Reshaping a nanobody's interface with a Rhodococcus monooxygenase

The starting design is a 126-residue nanobody that sits against helices and strands of a Rhodococcus monooxygenase, or possibly one domain of it. Every structure and outcome here is a computed prediction, and nothing has been measured at the bench.

Target sequence: MTTLFVLDVPENTAIAAVAGQDSAVEIDRIGPYFRIRSAGEIVIDRRATGCRHAVWYSGVAGLHRSRILQWDKDAMRVDAL

Starting nanobody: QVQLQESGGGLVMTGGSLRLSCAVSGRIHTILGVAWFRQAPGKEREFVSGMYLPLSSTYSADSVKDRFTISRDKTKNTVYLQMNSLKPEDTAVYYCAAGTNSDEDAVVKEEDYEYWGQGTQVTVSS

Predicted starting complex, target first:
């Protein structure tokens, strides 16, 4: 499964919430992280999160067997290796 | 701006069931919590059940936790309250509320909700 980790701090909560609006995405906590998982691609619209640029470009804490295909002013797209 | 529209209220006999719906529209991407509150005549509004949207974790008041279940349909942006084994003391106006507070503990706190529906009456008769 595509797997993205985002640190569970107030600044990042919108990233998890927007990711979780996709019915194919499952989110839980592991240690200090939101663990965001999908059988398919994870797509997060930046504008929807309302994040400042600094927050947006520091939002990825880690990946598991996954790669970032896009991470710009429009979206973050993550897929499986 | 976020709008909330409750539906599903009505008159039901003791022991019966109702399902309340709360349709959430507008700038919904900022919403991190959705909850049901209720207010009976002459009483303060009280928390019934709520959901922390990032994790889909749910919370219910002790008085209803065995009988009421909160759920959502992500595709319809709708939150439901399934109320079973209804009692006369459940009679109240039920309000849907939505908030932007990122703290999961805020889900149960009335003061942490910015958007409120108009309410729907639930009446449980003997």
């Amino acid at each position: 499964m595509t797997t993205l980790f985002v640190l569970d701090v107030p600044e990042n909560t919108a990233i998890a919430a927007v990711a979780g609006q996709d019915s194919a995405v499952e989110i839980d906590r592991i240690g200090p992280y939101f663990r965001i998982r999908s059988a398919g691609e994870i797509v997060i619209d930046r504008r929807a999160t309302g994040c400042r640029h600094a927050v947006w470009y520091s939002g990825v804490a880690g990946l598991h067997r996954s790669r970032i295909l896009q991470w710009d002013k429009d979206a973050m797209r993550v897929d499986a290796l | 701006q976020v709008q909330l529209q409750e539906s599903g209220g009505g008159l039901v006999m003791t022991g019966g069931s109702l399902r309340l719906s709360c349709a959430v529209s507008g700038r919904i991407h900022t919403i991190l919590g959705v909850a049901w509150f209720r207010q009976a005549p002459g009483k303060e509004r009280e928390f019934v059940s709520g959901m922390y949207l990032p994790l889909s974790s749910t919370y219910s008041a002790d008085s209803v936790k065995d009988r009421f279940t909160i759920s959502r349909d992500k595709t319809k942006n709708t939150v439901y309250l399934q109320m079973n084994s209804l009692k006369p003391e459940d009679t109240a106006v039920y309000y849907c509320a939505a908030g932007t507070n990122s703290d999961e503990d805020a889900v149960v706190k009335e003061e942490d909700y910015e958007y409120w529906g108009q309410g729907t009456q639930v009446t449980v008769s003997s």

Numbering runs sequentially along each chain, without an antibody scheme. In the binder's first loop, CDR1, His29 rests on target Ala48 and Leu32 on Thr13. In CDR2, Pro54 meets target Thr13 and Ala17, while Leu55 lies across Ile27, Asp28, Arg29 and Phe34. In CDR3, Ser102 touches target Thr13 and Glu104 forms a salt bridge with Arg29. Framework Lys74 hydrogen-bonds to the backbone of target Gly20. Each mutant is built from, and compared with, the best design so far: the incumbent.

1. Q: Binder Glu104 pairs with target Arg29. Is glutamate 104 to phenylalanine a favourable change? A: No, it is predicted to be unfavourable. The mutant has no reliable placement on the target, plausibly because a neutral ring cannot replace the charge pairing.

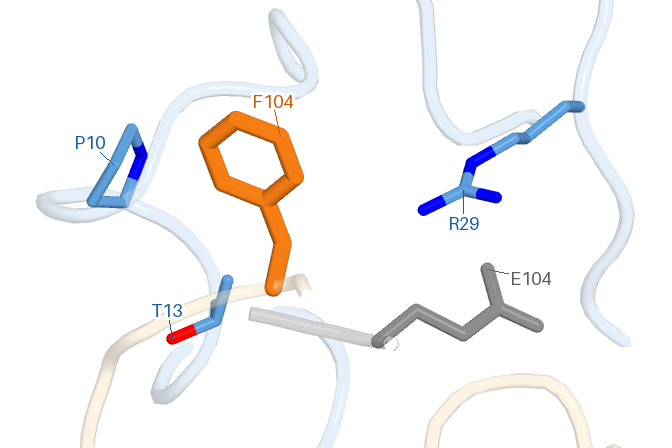
Glutamate 104 to phenylalanine, with the old side chain in gray, the new in orange, and target Pro10, Thr13 and Arg29 in blue. Dashes in these pictures mark polar contacts in a single prediction; the description keeps to bonds found in a majority of the models.

2. Q: Tyr52 in CDR2 grazes target Thr13, Arg29 and Phe34. Does tyrosine 52 to arginine reduce affinity? A: No, predicted affinity seems steady, and the incumbent stays. Arg52 finds no lasting partner. Binder Pro54 gains target Ala16 and Phe34, while it and Ser102 leave Thr13, so gains and losses may cancel.

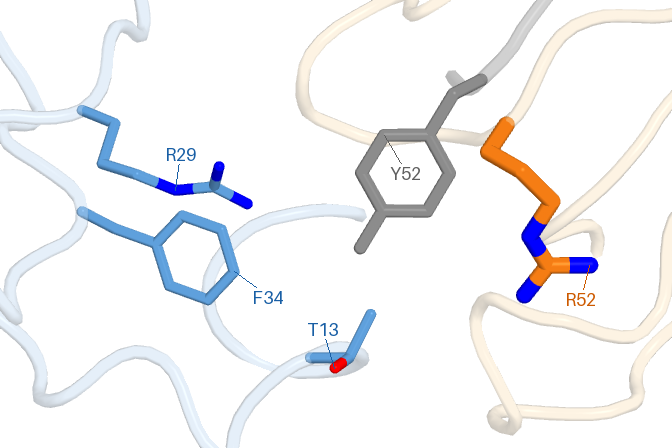
Tyrosine 52 to arginine, with target Thr13, Arg29 and Phe34.

3. Q: Binder Leu32 leans on target Thr13. Is binding lower or higher after leucine 32 to lysine? A: Lower, by prediction. No convincing binding position emerges. A charge is probably costly to bury against this threonine and alanine stretch of helix.

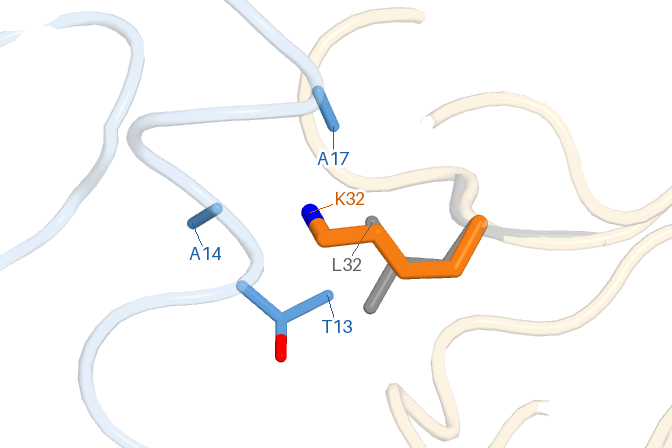
Leucine 32 to lysine, overlaid on the earlier design's pose, with target Thr13, Ala14 and Ala17.

4. Q: Binder Leu32 and Ser102 touch target Thr13, which Tyr52 grazes. Would combining leucine 32 to isoleucine, tyrosine 52 to histidine and serine 102 to glycine give a better binder? A: No, an equivalent one is predicted, and it is not kept. Ile32 holds Thr13, His52 and Gly102 only skim the target, and Pro54 trades Thr13 for Ala16. The individual effects cannot be separated.

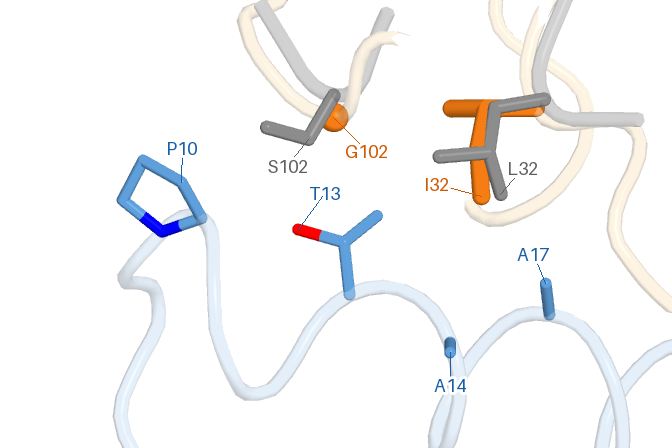
Leucine 32 to isoleucine and serine 102 to glycine, with target Pro10, Thr13, Ala14 and Ala17.

5. Q: Binder Tyr52 brushes target Thr13, Arg29 and Phe34. Is tyrosine 52 to phenylalanine bad news? A: Yes, predicted binding suffers. The nanobody no longer settles reliably. Only a hydroxyl is removed, yet arginine is tolerated here, so the contacts leave this unexplained.

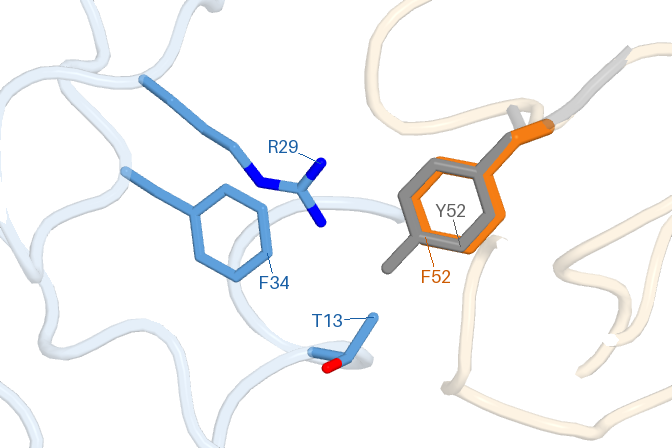
Tyrosine 52 to phenylalanine, with target Thr13, Arg29 and Phe34.

6. Q: Binder Ile28 grazes target Gln21, Leu55 covers the strands and Ser102 touches Thr13. Is a mutant with isoleucine 28 to valine, leucine 55 to tyrosine and serine 102 to lysine likely to gain or lose affinity? A: Likely neither; computed affinity holds and the incumbent stays. Tyr55 keeps the strand contacts and hydrogen-bonds to target Asp8, while Val28 and Lys102 make only glancing contact. Binder Pro54 loses Thr13 and Ala17, perhaps offsetting the new bond.

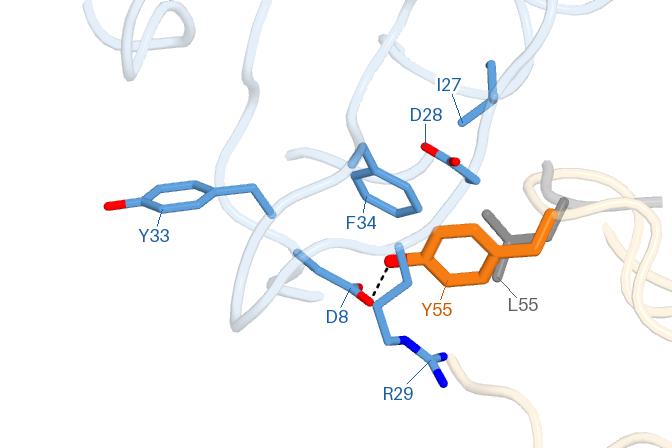
Leucine 55 to tyrosine, with target Asp8, Ile27, Asp28, Arg29 and Phe34.

7. Q: Binder Leu55 lies on target Ile27, Asp28, Arg29 and Phe34. Is leucine 55 to valine favourable? A: Yes, it is predicted to be, and this becomes the incumbent. Val55 keeps all but Ile27, and binder Pro54 swaps target Ala17 for Phe34. A shorter hydrophobic side chain may let the loop sit closer to the strands.

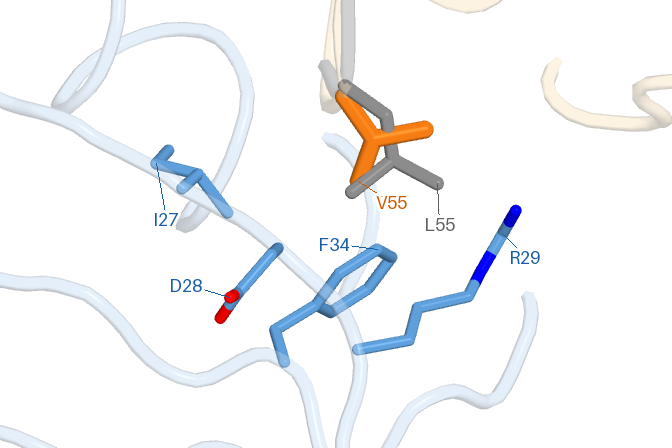
Leucine 55 to valine, with target Ile27, Asp28, Arg29 and Phe34.

8. Q: Binder Tyr52 now skims target Thr13 and Arg29. Does tyrosine 52 to tryptophan reduce affinity? A: No, modelled affinity seems steady, so tyrosine stays. The larger ring presses against target Thr13 and Phe34, but that extra contact apparently adds little here.

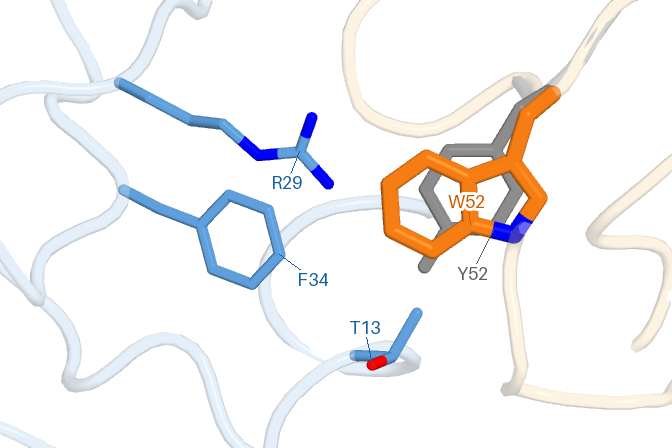
Tyrosine 52 to tryptophan, with target Thr13, Arg29 and Phe34.

9. Q: Binder Ser102 touches target Thr13, Glu104 pairs with Arg29, and Tyr52 grazes both. Is binding lower or higher after tyrosine 52 to arginine, serine 102 to glutamate and glutamate 104 to serine? A: Far lower, by prediction. No dependable complex forms. Losing the salt bridge is a reasonable suspect, though any of the substitutions could contribute.

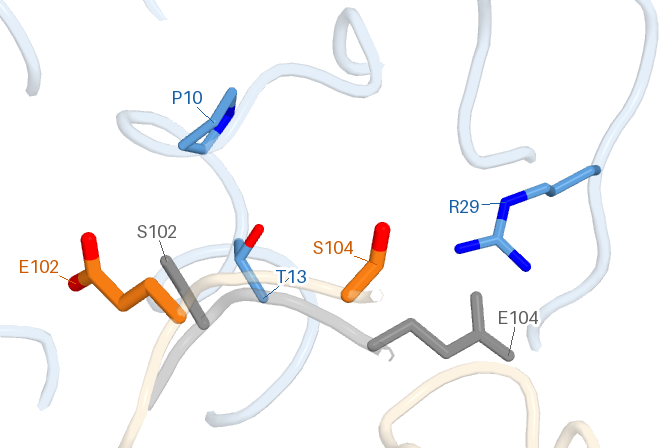
Serine 102 to glutamate and glutamate 104 to serine, with target Pro10, Thr13 and Arg29.

10. Q: Binder Leu32 meets target Thr13, Tyr52 grazes it, and Val55 sits on the strands. Would leucine 32 to isoleucine, tyrosine 52 to tryptophan and valine 55 to leucine together give a better binder? A: No, an equivalent one is expected, and the incumbent stays. Ile32 keeps Thr13, Trp52 engages Thr13, Arg29 and Phe34, and Leu55 regains Ile27. Possibly offsetting this, binder Pro54 trades Phe34 for Ala17, and Lys74 loses the incumbent's hydrogen bond to the backbone of target Val25.

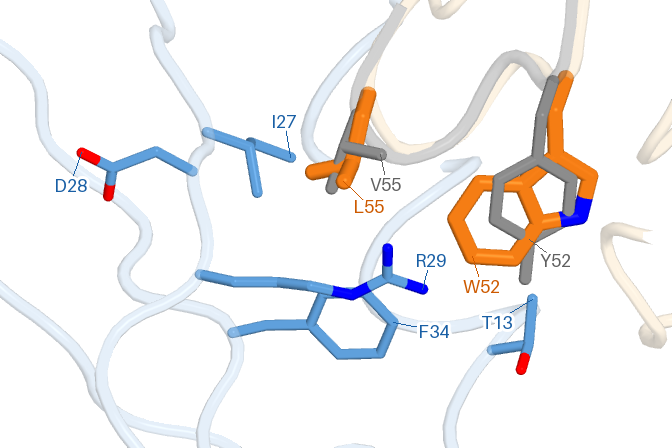
Valine 55 to leucine and tyrosine 52 to tryptophan, with target Thr13, Ile27, Asp28, Arg29 and Phe34.

11. Q: Binder Leu32 rests on target Thr13. Is leucine 32 to isoleucine, on its own, bad news? A: No, good news: predicted binding rises sharply, and Ile32 joins Val55 in the incumbent. It still touches Thr13, while binder Pro54 shifts from Thr13 to Ala17. Branching nearer the backbone may fit the helix better, though the contacts hardly explain so large a gain. Context seems to matter: mutants 4 and 10, with Leu55 and other substitutions, show no such benefit.

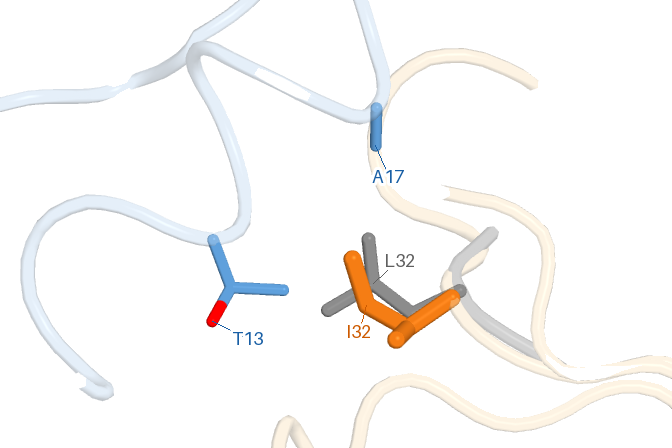
Leucine 32 to isoleucine, with target Thr13 and Ala17.

12. Q: Binder His29 touches target Ala48, Tyr52 now rests on Thr13, and Asp103 has no stable partner. Is affinity likely to rise or fall with histidine 29 to valine, tyrosine 52 to tryptophan and aspartate 103 to tyrosine? A: It is predicted to rise, and all three are carried forward. Trp52 spans target Thr13, Arg29 and Phe34, and Tyr103 lies on Pro10. Val29 lets go, but neighbouring Thr30 now touches target Val18 and hydrogen-bonds to the Ala48 backbone. The broader footprint probably helps, though no single substitution can claim the gain.

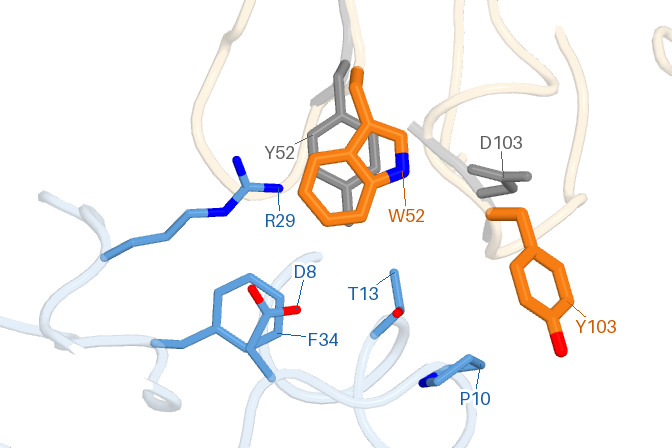
Tyrosine 52 to tryptophan and aspartate 103 to tyrosine, with target Asp8, Pro10, Thr13, Arg29 and Phe34.

13. Q: Binder Tyr103 lies on target Pro10. Is tyrosine 103 to aspartate favourable? A: It is predicted to be neutral, and tyrosine stays. The Pro10 contact disappears at little cost, suggesting that the previous gain owes more to Val29, Trp52 or both.

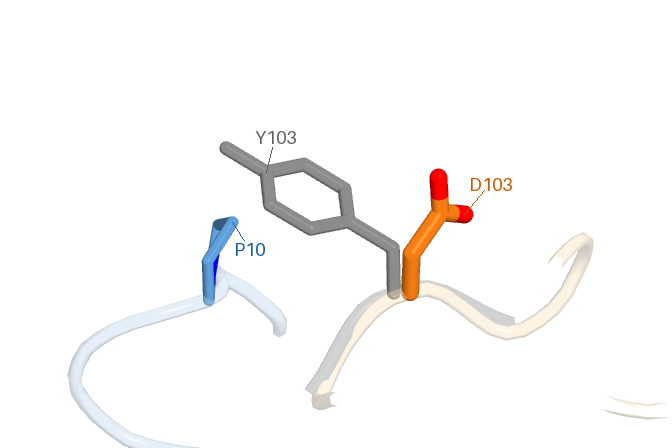
Tyrosine 103 to aspartate, with target Pro10.

14. Q: Binder Glu104 still pairs with target Arg29. Does glutamate 104 to arginine reduce affinity? A: Yes, predicted affinity drops steeply. Arg104 forms a salt bridge with target Asp8 but brings positive charge close to Arg29. Repulsion and the lost pairing probably outweigh the new one.

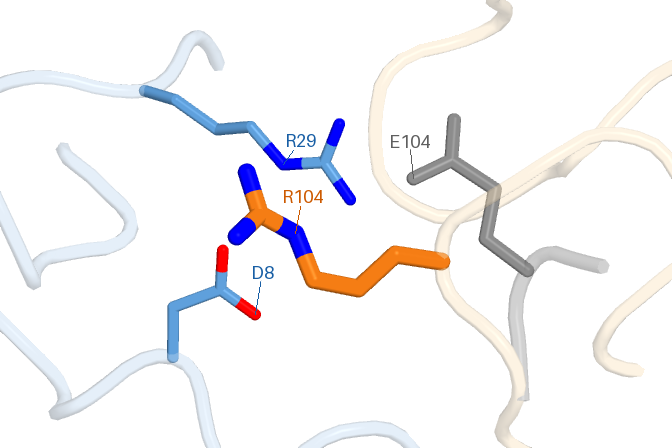
Glutamate 104 to arginine, with target Asp8 and Arg29.

15. Q: Binder Ser102 now nestles against target Pro10 and Thr13. Is binding lower or higher after serine 102 to valine? A: Lower, as modelled. Val102 keeps neither contact, perhaps because a branched, nonpolar side chain suits this part of the loop poorly.

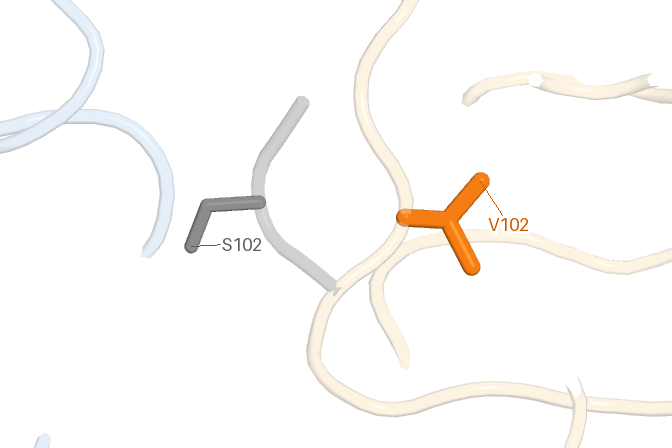
Serine 102 to valine, with the old binder overlaid on the new pose and no target residue near enough to draw.

16. Q: Binder Arg27 grazes target Gln21, Ile32 meets Thr13 and Tyr103 covers Pro10. Would arginine 27 to glutamate, isoleucine 32 to threonine and tyrosine 103 to lysine give a better binder? A: No, a far worse one is predicted. Glu27 and Lys103 find no steady partners, although Thr32 keeps Thr13 and the Ser102 backbone gains a hydrogen bond to it. Added polarity at 32 would fit the lysine result, but that cause is not isolated.

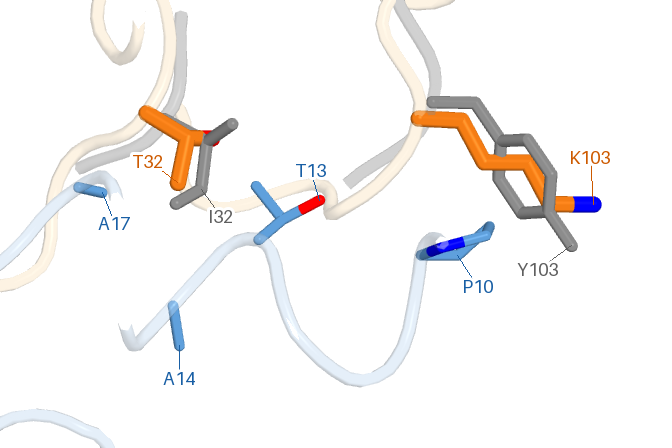
Isoleucine 32 to threonine and tyrosine 103 to lysine, with target Pro10, Thr13, Ala14 and Ala17.

17. Q: Binder Ser102 touches target Pro10 and Thr13. Is serine 102 to asparagine bad news? A: No, the prediction is neutral, and serine stays. Asn102 keeps both contacts, hydrogen-bonds to the Pro10 backbone and uses its own backbone to bond with Thr13. These bonds may merely replace ones made with water.

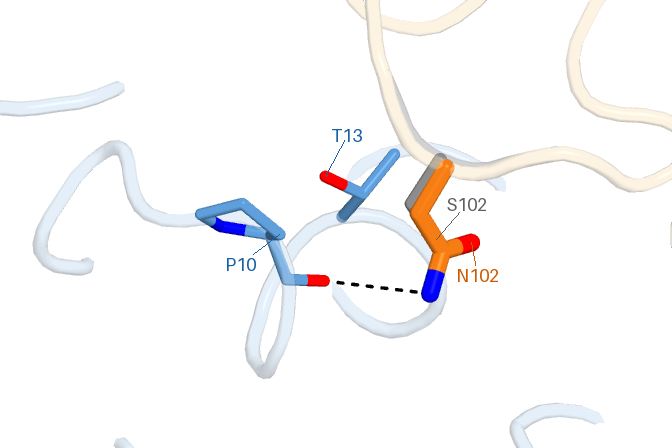
Serine 102 to asparagine, with target Pro10 and Thr13.

18. Q: Binder Thr30 touches target Val18 and bonds to the Ala48 backbone. Is the threonine 30 to tyrosine mutant likely to gain or lose affinity? A: It is expected to lose affinity. Tyr30 gives up both interactions and lies against target Thr49 and Gly50, probably because its ring is too large for threonine's niche.

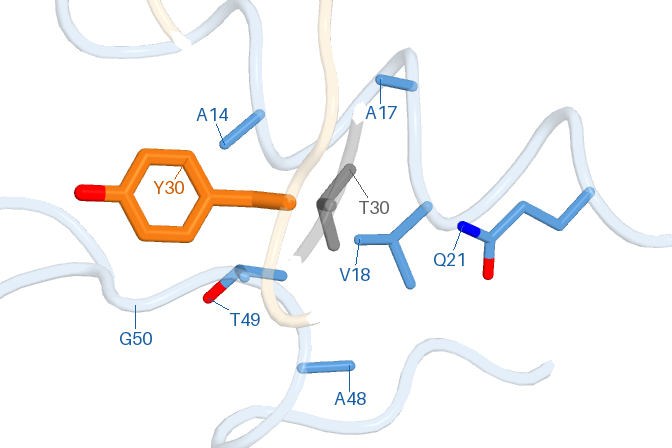
Threonine 30 to tyrosine, with target residues including Val18, Ala48, Thr49 and Gly50.

The best design is mutant 12, predicted to bind far better than the start, with a confidently modelled interface. It carries histidine 29 to valine, leucine 32 to isoleucine, tyrosine 52 to tryptophan, leucine 55 to valine and aspartate 103 to tyrosine.

Final nanobody: QVQLQESGGGLVMTGGSLRLSCAVSGRIVTIIGVAWFRQAPGKEREFVSGMWLPVSSTYSADSVKDRFTISRDKTKNTVYLQMNSLKPEDTAVYYCAAGTNSYEDAVVKEEDYEYWGQGTQVTVSS

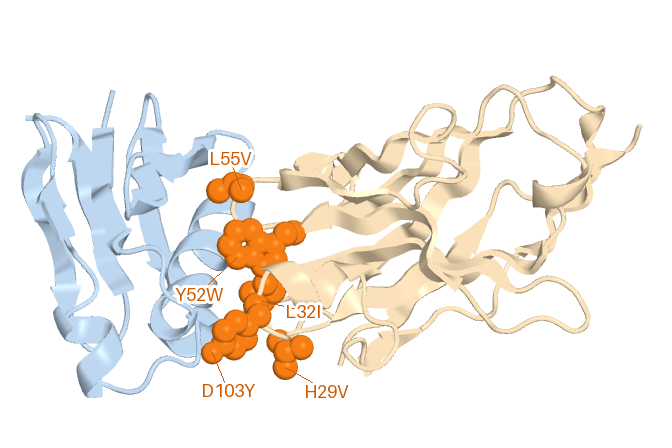
The final complex, with the target in pale blue, the binder in pale orange and side chains that differ from the start as orange spheres.

For this target, the predictions favour compact, branched hydrophobic side chains at binder positions 32 and 55: isoleucine against target Thr13 and valine against the strands around Phe34. They also favour glutamate at 104 opposite target Arg29, threonine at 30 reaching the Ala48 backbone, and a small polar residue at 102 beside Pro10 and Thr13. Binder Trp52 and Pro54 cover target Phe34, and Lys74 bonds to the backbone of Gly20 and Val25, though tryptophan alone brings no clear gain and the other two are never varied. Tyrosine at 103 appears optional.

The predictions argue against removing or reversing the charge at 104, putting lysine or possibly any polar residue at 32, and placing tyrosine at 30, phenylalanine at 52 or valine at 102.